# Side-chain replacements in a minibinder against a glycolipid transfer protein domain

The target is a glycolipid transfer protein domain-containing protein from Orbiliaceae.

Target sequence: MSSSDAQTFIAGVKVSFKDVPTTPGVDTVSFLGASESLVGLFDILGSTSFGPVKSDLNGNITKLQKRYDAAKEKSGTLQELVLAERAEKKKDATEGLVWLLRGLDFTARGIRHNLDNPTEELATSFQHAYDGTLKQYHNFVVKGIFSVAMKATPYRKDFYPKVGDEASIKEWLEALEKNVTILQKFYDDTPEAKF

Starting binder sequence: SENEEKIEEFKELVEEIKEEVDEAVEEGDLEALKHRLEKLLLIFYKYFWPGNLKLDEEYQEELIEYIERILEIIKEMEEEEEEEQ

Predicted starting complex, target first:
């Protein structure tokens, strides 16, 4: 019997990263929908303590949504969206996607690290994720605040029942990681996307 | 200097928000408490991202301890509400 028949994060996502088409590029509308759904995970991790992360994610989603709405025919995939914006010598959504990816990468690494190290609590796992993703962009004060936020994360026993069963989480996580990897590689390989 | 003015502006906002947080704690208003603490955390992001501003170590430590205490209160209040369900 599944203990996750109640409404869990995974069961309640409106758009899953599993359902984001990635060929020929990453579908803009479904990626943004999946990203919006992911923001809800921070309500389980600590909605108050991760308020800045939620705000940053939502702000960058909004920048991408605004670009999509302004140029739909050239924005079907995120790669197209970025290239079209840069051809216009604008960068708001292009830069927004970089920051969105950093936040998604942070989230993915935190959960992956904790799943790979099941005796470890979330605070340690997300500290490792922070060190490898966001820390380099934060000054001493912001680093201190994030350290506090990560210490306030729930214990595994309280977290995972609200998120979903392990197999479902791993499937969702693999798809999230795939999307992030594809888009980060796009930036790495595409001089025209630089700003 | 401009940096000193920004630090003083930040500190004034922090003290104002701490008063609001303390009121929410006294009143037992969980949603107001969560909202006010989130506001406090967001002004750190506003002022120090991407930052060349520095905060003296003693002030930062005291503020971090304050935030930790309030997060514990929120956790306790949330647990009490769940038990009442």
């Amino acid at each position: 019997m599944s203990s996750s028949d109640a409404q869990t994060f995974i069961a309640g996502v409106k758009v899953s990263f599993k359902d984001v088409p990635t060929t020929p590029g990453v579908d803009t509308v479904s990626f943004l929908g999946a990203s919006e759904s992911l923001v809800g995970l921070f309500d389980i991790l600590g909605s108050t303590s991760f308020g800045p992360v939620k705000s940053d994610l939502n702000g960058n989603i909004t920048k991408l949504q605004k670009r999509y709405d302004a140029a739909k025919e050239k924005s079907g995939t995120l790669q197209e969206l970025v290239l079209a914006e840069r051809a216009e010598k604008k960068k708001d959504a292009t830069e927004g996607l970089v920051w969105l990816l950093r936040g998604l990468d942070f989230t993915a690494r935190g959960i992956r690290h904790n799943l790979d190290n099941p005796t470890e609590e979330l605070a340690t796992s997300f500290q490792h994720a922070y060190d490898g993703t966001l820390k380099q962009y934060h000054n001493f004060v912001v680093k201190g605040i994030f350290s506090v936020a990560m210490k306030a994360t729930p214990y595994r026993k309280d977290f995972y029942p609200k998120v979903g069963d392990e197999a479902s989480i791993k499937e969702w996580l693999e798809a999230l990681e795939k999307n992030v990897t594809i888009l980060q590689k796009f930036y790495d390989d595409t001089p025209e996307a630089k700003f | 200097s401009e940096n000193e003015e920004k630090i003083e502006e930040f500190k004034e906002l922090v003290e104002e928000i701490k008063e609001e947080v303390d009121e929410a704690v006294e009143e037992g208003d969980l949603e107001a408490l969560k909202h006010r603490l989130e506001k406090l955390l967001l002004i750190f992001y506003k002022y120090f991202w991407p930052g060349n501003l520095k905060l003296d170590e003693e002030y930062q430590e005291e503020l971090i301890e304050y935030i930790e205490r309030i997060l514990e209160i929120i956790k306790e209040m949330e647990e009490e509400e769940e038990e009442e369900q």

All structures and effects reported here come from computational prediction, not measurement.

## 1. p.Leu42Met/p.Gly51Tyr

This step replaces the binder's Leu42, in helix 2, and Gly51, in a loop. The starting design is the baseline, and it has no reliable placement on the target from which to assign contacts. With p.Leu42Met/p.Gly51Tyr, the binder is predicted to bind less tightly. A more flexible side chain at 42 and an added ring at 51 leave the placement uncertain.

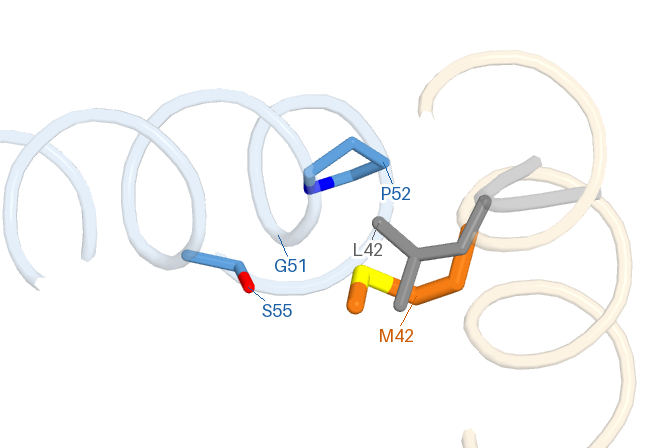
The binder's p.Leu42Met near target Gly51, Pro52 and Ser55, with the old side chain gray, the new one orange and target residues blue. Each close-up shows one of several predicted models, with close polar atoms joined by dashes; the text goes by what most predictions agree on, which may be fewer bonds.

## 2. p.Leu41Thr/p.Phe44Lys/p.Glu82Trp

The binder's Leu41 and Phe44 lie in helix 2 and Glu82 in helix 3, all without known partners. Once these replacements are made, the modelled binder holds the target more loosely. Its position remains undefined, though making helix 2 more polar may remove useful hydrophobic surface.

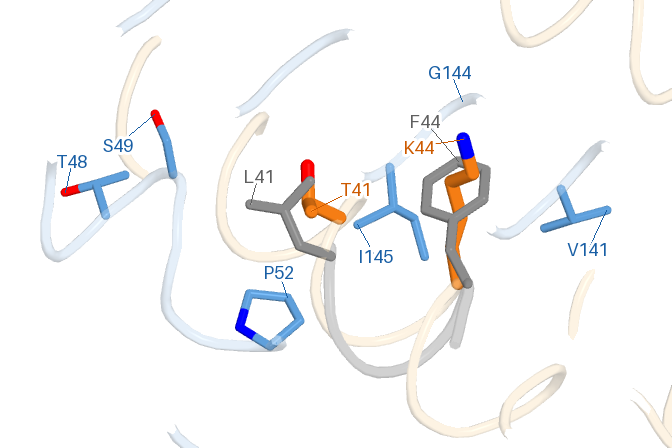
The binder's p.Leu41Thr/p.Phe44Lys with target Ser49, Pro52, Val141 and Ile145.

## 3. p.Glu38His/p.Tyr45Phe/p.Ile64Val

These replacements remove a negative charge and a hydroxyl from helix 2 and a methyl group from helix 3, at sites with no assignable contacts. Their predicted effect is reduced target engagement relative to the baseline. No dependable complex forms to explain the loss.

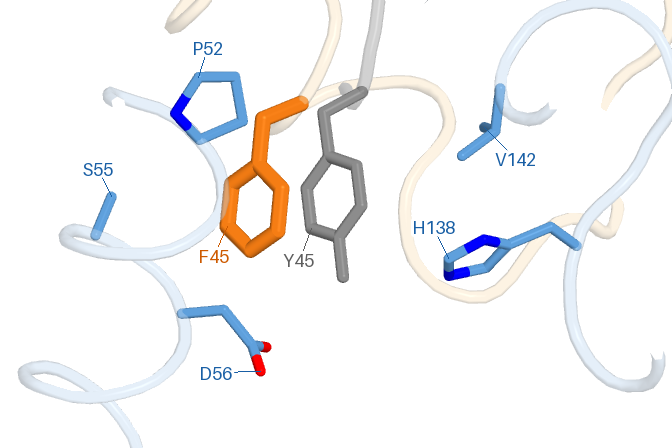
The binder's p.Tyr45Phe with target Pro52, Asp56 and Val142.

## 4. p.Leu41Lys/p.Phe44Tyr

The binder's Leu41 and Phe44, still without defined contacts, receive a positive charge and a hydroxyl, respectively. Following this step, the target is expected to be bound less well than by the baseline. Docking stays uncertain. As in step 2, added polarity on this helical face is a possible cause.

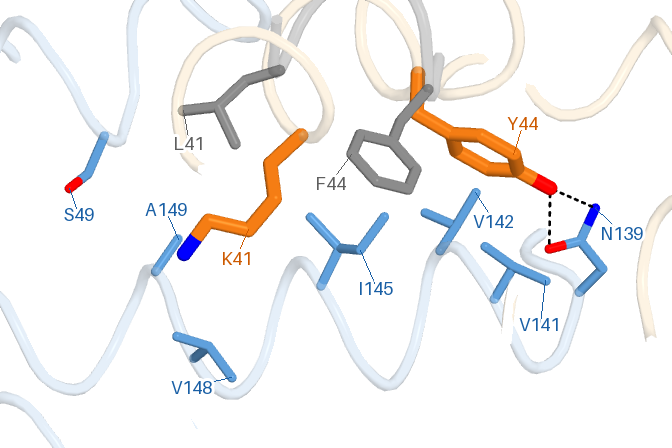
The binder's p.Leu41Lys/p.Phe44Tyr with target Ser49, Val141, Ile145 and Val148.

## 5. p.Leu41Phe/p.Phe48Tyr/p.Leu71Arg

Helix 2 gains a ring at 41 and a hydroxyl at 48, and helix 3 a charge at 71. None of the original residues has an established partner. For predicted binding, the combination is detrimental. The variant finds no convincing position, so bulk and polarity cannot be told apart as causes.

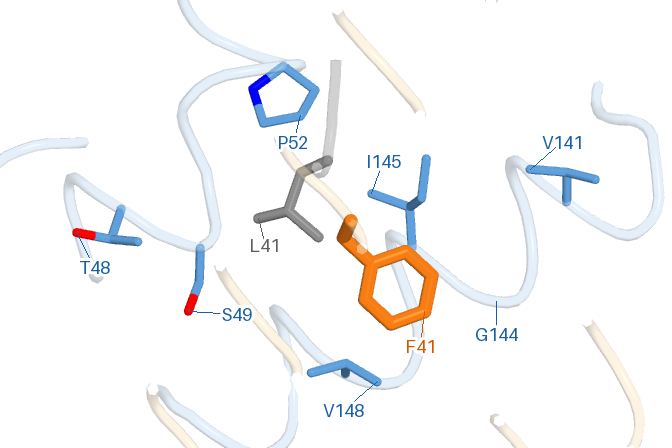
The binder's p.Leu41Phe with target Ser49, Pro52, Ile145 and Val148.

## 6. p.Glu38Lys/p.Phe48Met/p.Glu68Asn

In helix 2, the charge at 38 is reversed and the ring at 48 removed, while Glu68 in helix 3 becomes neutral. Their original contacts are unknown. This variant of the baseline is a weaker binder in the prediction. It too lacks a trustworthy interface that might show why.

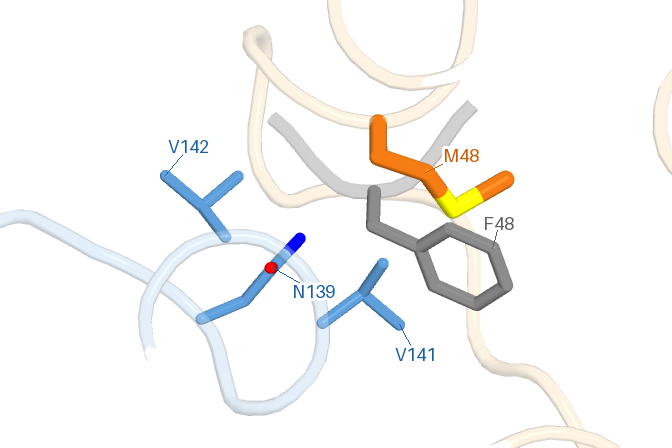
The binder's p.Phe48Met with target Asn139, Val141 and Val142.

## 7. p.Tyr45Asn/p.Gly51Asn

Small polar amides replace the binder's Tyr45 and loop residue Gly51, neither with assigned contacts. With both, computed binding is less tight. The placement is again unresolved, although losing the broad aromatic surface at 45 could contribute. The starting design remains the baseline.

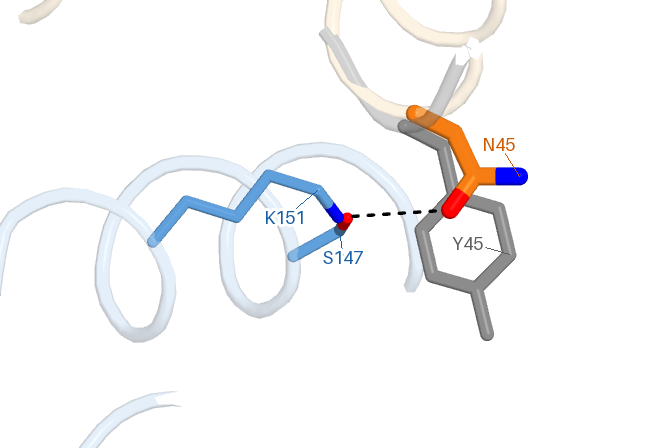
The binder's p.Tyr45Asn with target Ser147 and Lys151, the old binder overlaid on the new pose.

## 8. p.Glu38His/p.Leu42Met/p.Glu61Ile

This step changes Glu38 and Leu42 in helix 2 and Glu61 in helix 3, all without defined partners. Once the three replacements are in place, the binder is predicted to bind far more tightly, and the variant becomes the baseline.

A well-defined interface now appears. The binder's His38 rests against target Thr48 and hydrogen-bonds to its backbone, Met42 lies over target Gly51 and Pro52, and Ile61 meets target Phe140. Exchanging two carboxylates for less polar side chains plausibly makes this face easier to bury. His38 and Met42 each featured in an earlier, weaker variant, but with other replacements, so Ile61 cannot take sole credit.

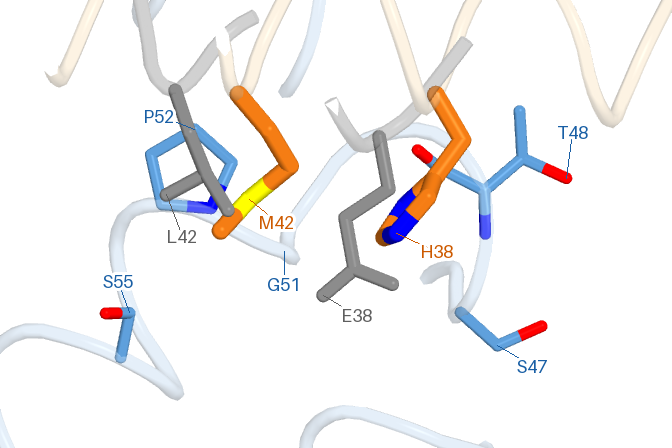
The binder's p.Glu38His/p.Leu42Met with target Thr48, Gly51 and Pro52.

## 9. p.Tyr45Leu/p.Phe48Gln

In helix 2, the binder's Tyr45 contacts target Pro52, Asp56 and Ile145, and hydrogen-bonds to Asp56. The binder's Phe48 covers target Val141, and its backbone hydrogen-bonds to target Asn139. The computed effect of replacing both is a large drop in target engagement. The defined binding mode disappears, probably because leucine and glutamine cannot supply the broad packing surface of two rings.

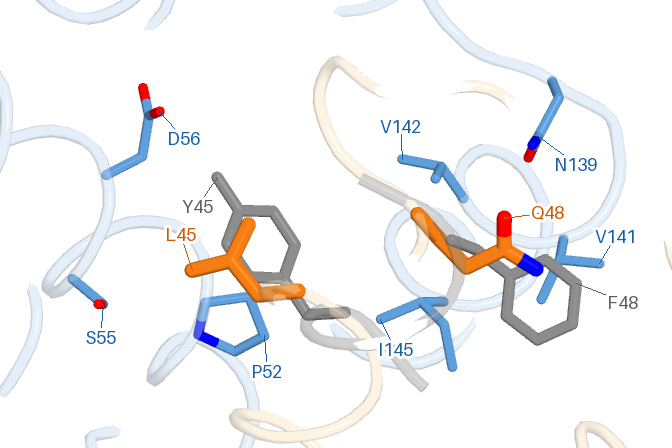
The binder's p.Tyr45Leu/p.Phe48Gln with target Pro52, Asp56, Asn139, Val141 and Ile145.

## 10. p.Glu68Tyr/p.Leu71Trp/p.Lys75Trp

Along helix 3, the binder's Glu68 forms a salt bridge with target Lys151, Leu71 nestles against target Val148, Lys151 and Ala152, and Lys75 hydrogen-bonds to the Lys151 backbone. Following these replacements, the target is predicted to be bound far less well. No reliable interface survives. The three aromatics give up the charged groups behind both polar interactions and may also crowd the target surface.

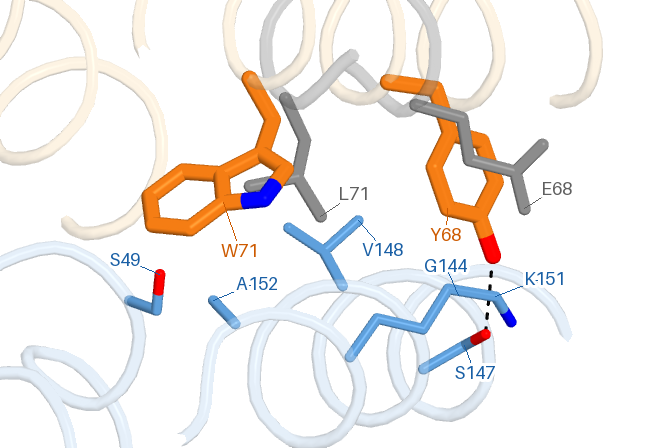
The binder's p.Glu68Tyr/p.Leu71Trp with target Val148, Lys151 and Ala152.

## 11. p.Phe48Ile/p.Leu71Glu

In the baseline, the binder's Phe48 engages target Asn139 and Val141, while Leu71 touches target Val148, Lys151 and Ala152. For modelled binding, this pair of replacements is strongly detrimental.

The binder still docks. Its Ile48 keeps target Val141 but lacks the backbone bond to Asn139. Its Glu71 keeps target Val148 and hydrogen-bonds to target Ser49, but leaves Lys151 and Ala152. Elsewhere, the binder's Tyr45 loses its hydrogen bond to target Asp56, and its Trp49 trades target Trp99 for Pro52 and Phe146. A carboxylate on a largely nonpolar patch may cost more than its new bond repays, though Ile48 could equally contribute.

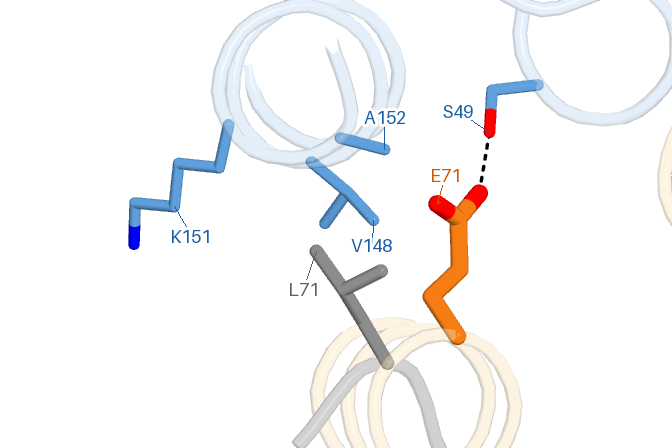
The binder's p.Leu71Glu with target Ser49, Val148, Lys151 and Ala152.

## 12. p.Trp49Phe/p.Ile64Val

The binder's loop residue Trp49 contacts target Trp99, Tyr137, His138 and Val142, while Ile64 in helix 3 contacts target Val141 and Gly144. The variant carrying both replacements is a stronger predicted binder and becomes the baseline.

Its Phe49 retains only target Trp99 and His138, and its Val64 sits against target Phe140 and Gly144. Smaller hydrophobic side chains may let the binder seat more comfortably, but the contacts do not establish this or separate the two effects.

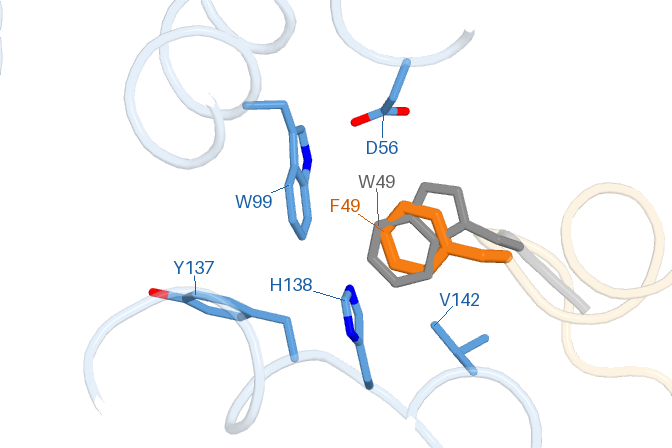
The binder's p.Trp49Phe with target Trp99, Tyr137, His138 and Val142.

## 13. p.Tyr45Phe/p.Glu57Pro

The binder's Tyr45 now lies against target Pro52, Asp56, Val142 and Ile145, whereas Glu57 in helix 3 has no persistent partner. With p.Tyr45Phe/p.Glu57Pro, the binder is expected to bind much less tightly. Its placement becomes unreliable. Proline may disturb the start of helix 3, but its effect is not separable here from the loss of the tyrosine hydroxyl.

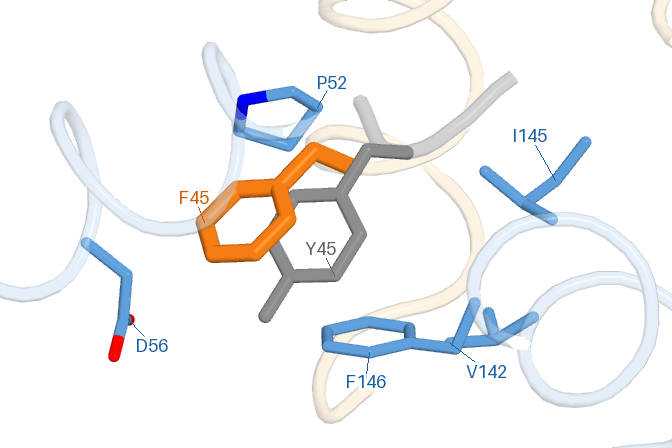
The binder's p.Tyr45Phe with target Pro52, Asp56, Val142 and Ile145.

## 14. p.Tyr45Phe/p.Gly51Tyr

The same replacement at 45 is paired with one at the binder's Gly51, which only grazes target Asn139. Once both are introduced, the modelled binder holds the target far more loosely. The interface is no longer defined. Every variant replacing the binder's Gly51 has fared worse, so the loop may need glycine's flexibility, although none changes it alone.

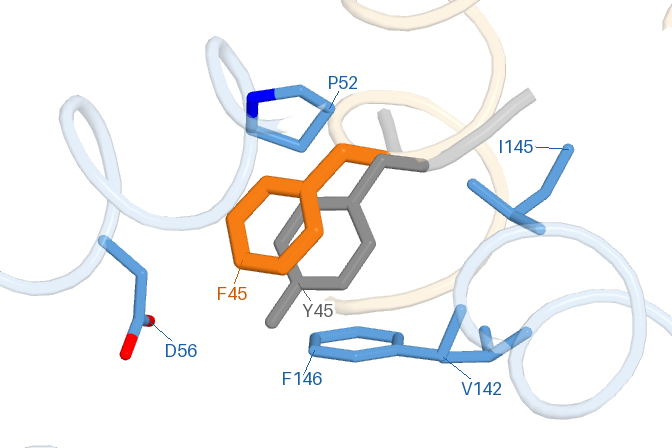
The binder's p.Tyr45Phe beside target Pro52, Asp56, Ile145 and Phe146.

## 15. p.Tyr45Phe/p.Ile67Met

Here p.Tyr45Phe accompanies a replacement of the binder's Ile67, in helix 3, which touches target Val148. Predicted target engagement is comparable to that of the baseline, which is retained.

The binder's Phe45 keeps the packing partners of tyrosine, while Met67 reaches target Gly144 and Ile145. The binder's Leu41 picks up target Val148, and its Asn52 packs against target Asn139. The hydroxyl at 45 thus seems dispensable in this setting. That points toward the accompanying replacements as the cause of the losses in steps 13 and 14, unless Met67 is compensating here.

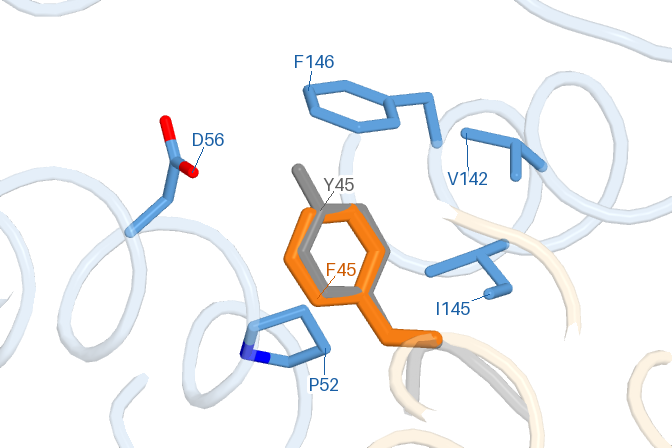
The binder's p.Tyr45Phe among target Pro52, Asp56, Val142 and Ile145.

## 16. p.Tyr45Phe/p.Ile67Met/p.Arg69Glu

This step repeats the replacements at 45 and 67 and reverses the charge of the binder's Arg69, a helix 3 residue without lasting target contact. Following it, the target is predicted to be bound about as well as by the baseline, which again stays. Phe45 and Met67 keep their partners from step 15. Glu69 remains unengaged, which probably explains why its charge matters little.

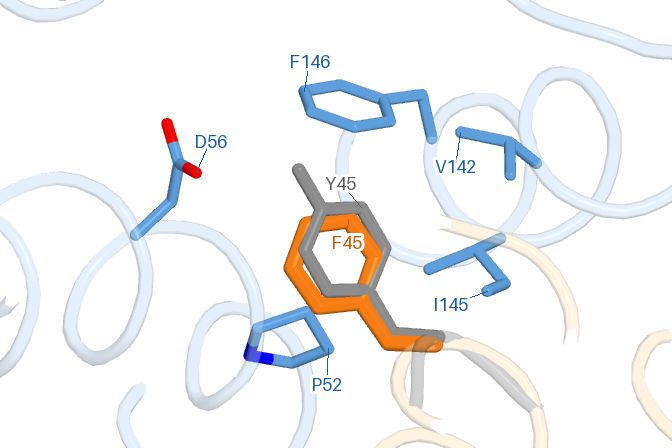
The binder's p.Tyr45Phe next to target Pro52, Asp56, Val142 and Phe146.

## What the predictions favor

The best design comes from step 12 and carries p.Glu38His/p.Leu42Met/p.Trp49Phe/p.Glu61Ile/p.Ile64Val. It has a confidently modelled interface and far better predicted binding than the start.

Final binder sequence: SENEEKIEEFKELVEEIKEEVDEAVEEGDLEALKHRLHKLLMIFYKYFFPGNLKLDEEYQIELVEYIERILEIIKEMEEEEEEEQ

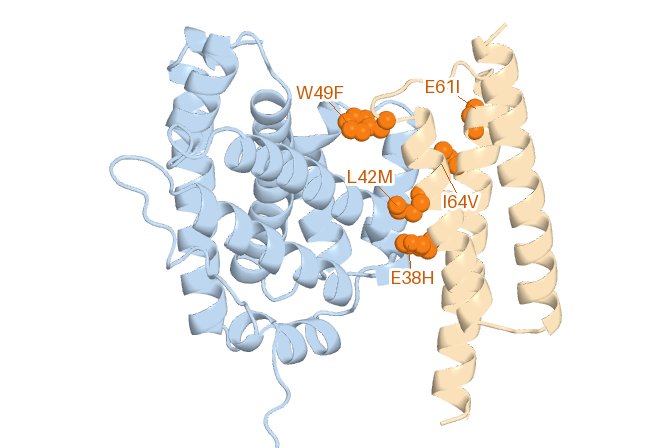
The final complex, with the target pale blue, the binder pale orange and side chains that differ from the start as orange spheres.

The predictions favor a mostly hydrophobic face on binder helices 2 and 3. In helix 2, Leu37 and His38 meet target Thr48, Leu41 and Met42 cover the area around target Pro52, and rings at 44, 45 and 48 span target Val141, Val142 and Ile145. Position 45 can be tyrosine or, alongside Met67, phenylalanine. In the loop, phenylalanine at 49 suits target Trp99 and His138.

In helix 3, moderately sized nonpolar side chains at 61, 64, 67 and 71 follow the target surface from Phe140 to Ala152. Hydrogen bonds complete the interface, from binder His38 to the target Thr48 backbone, from binder Asn52 and the Phe48 backbone to target Asn139, and from binder Lys75 to the target Lys151 backbone.

The predictions disfavor polar replacements at binder positions 41 and 44, loss of the rings at 45 and 48, charge at 71, and aromatics across 68, 71 and 75, as well as replacing Gly51 or placing proline at 57. Each was tested only alongside other replacements, so these cautions are inferences.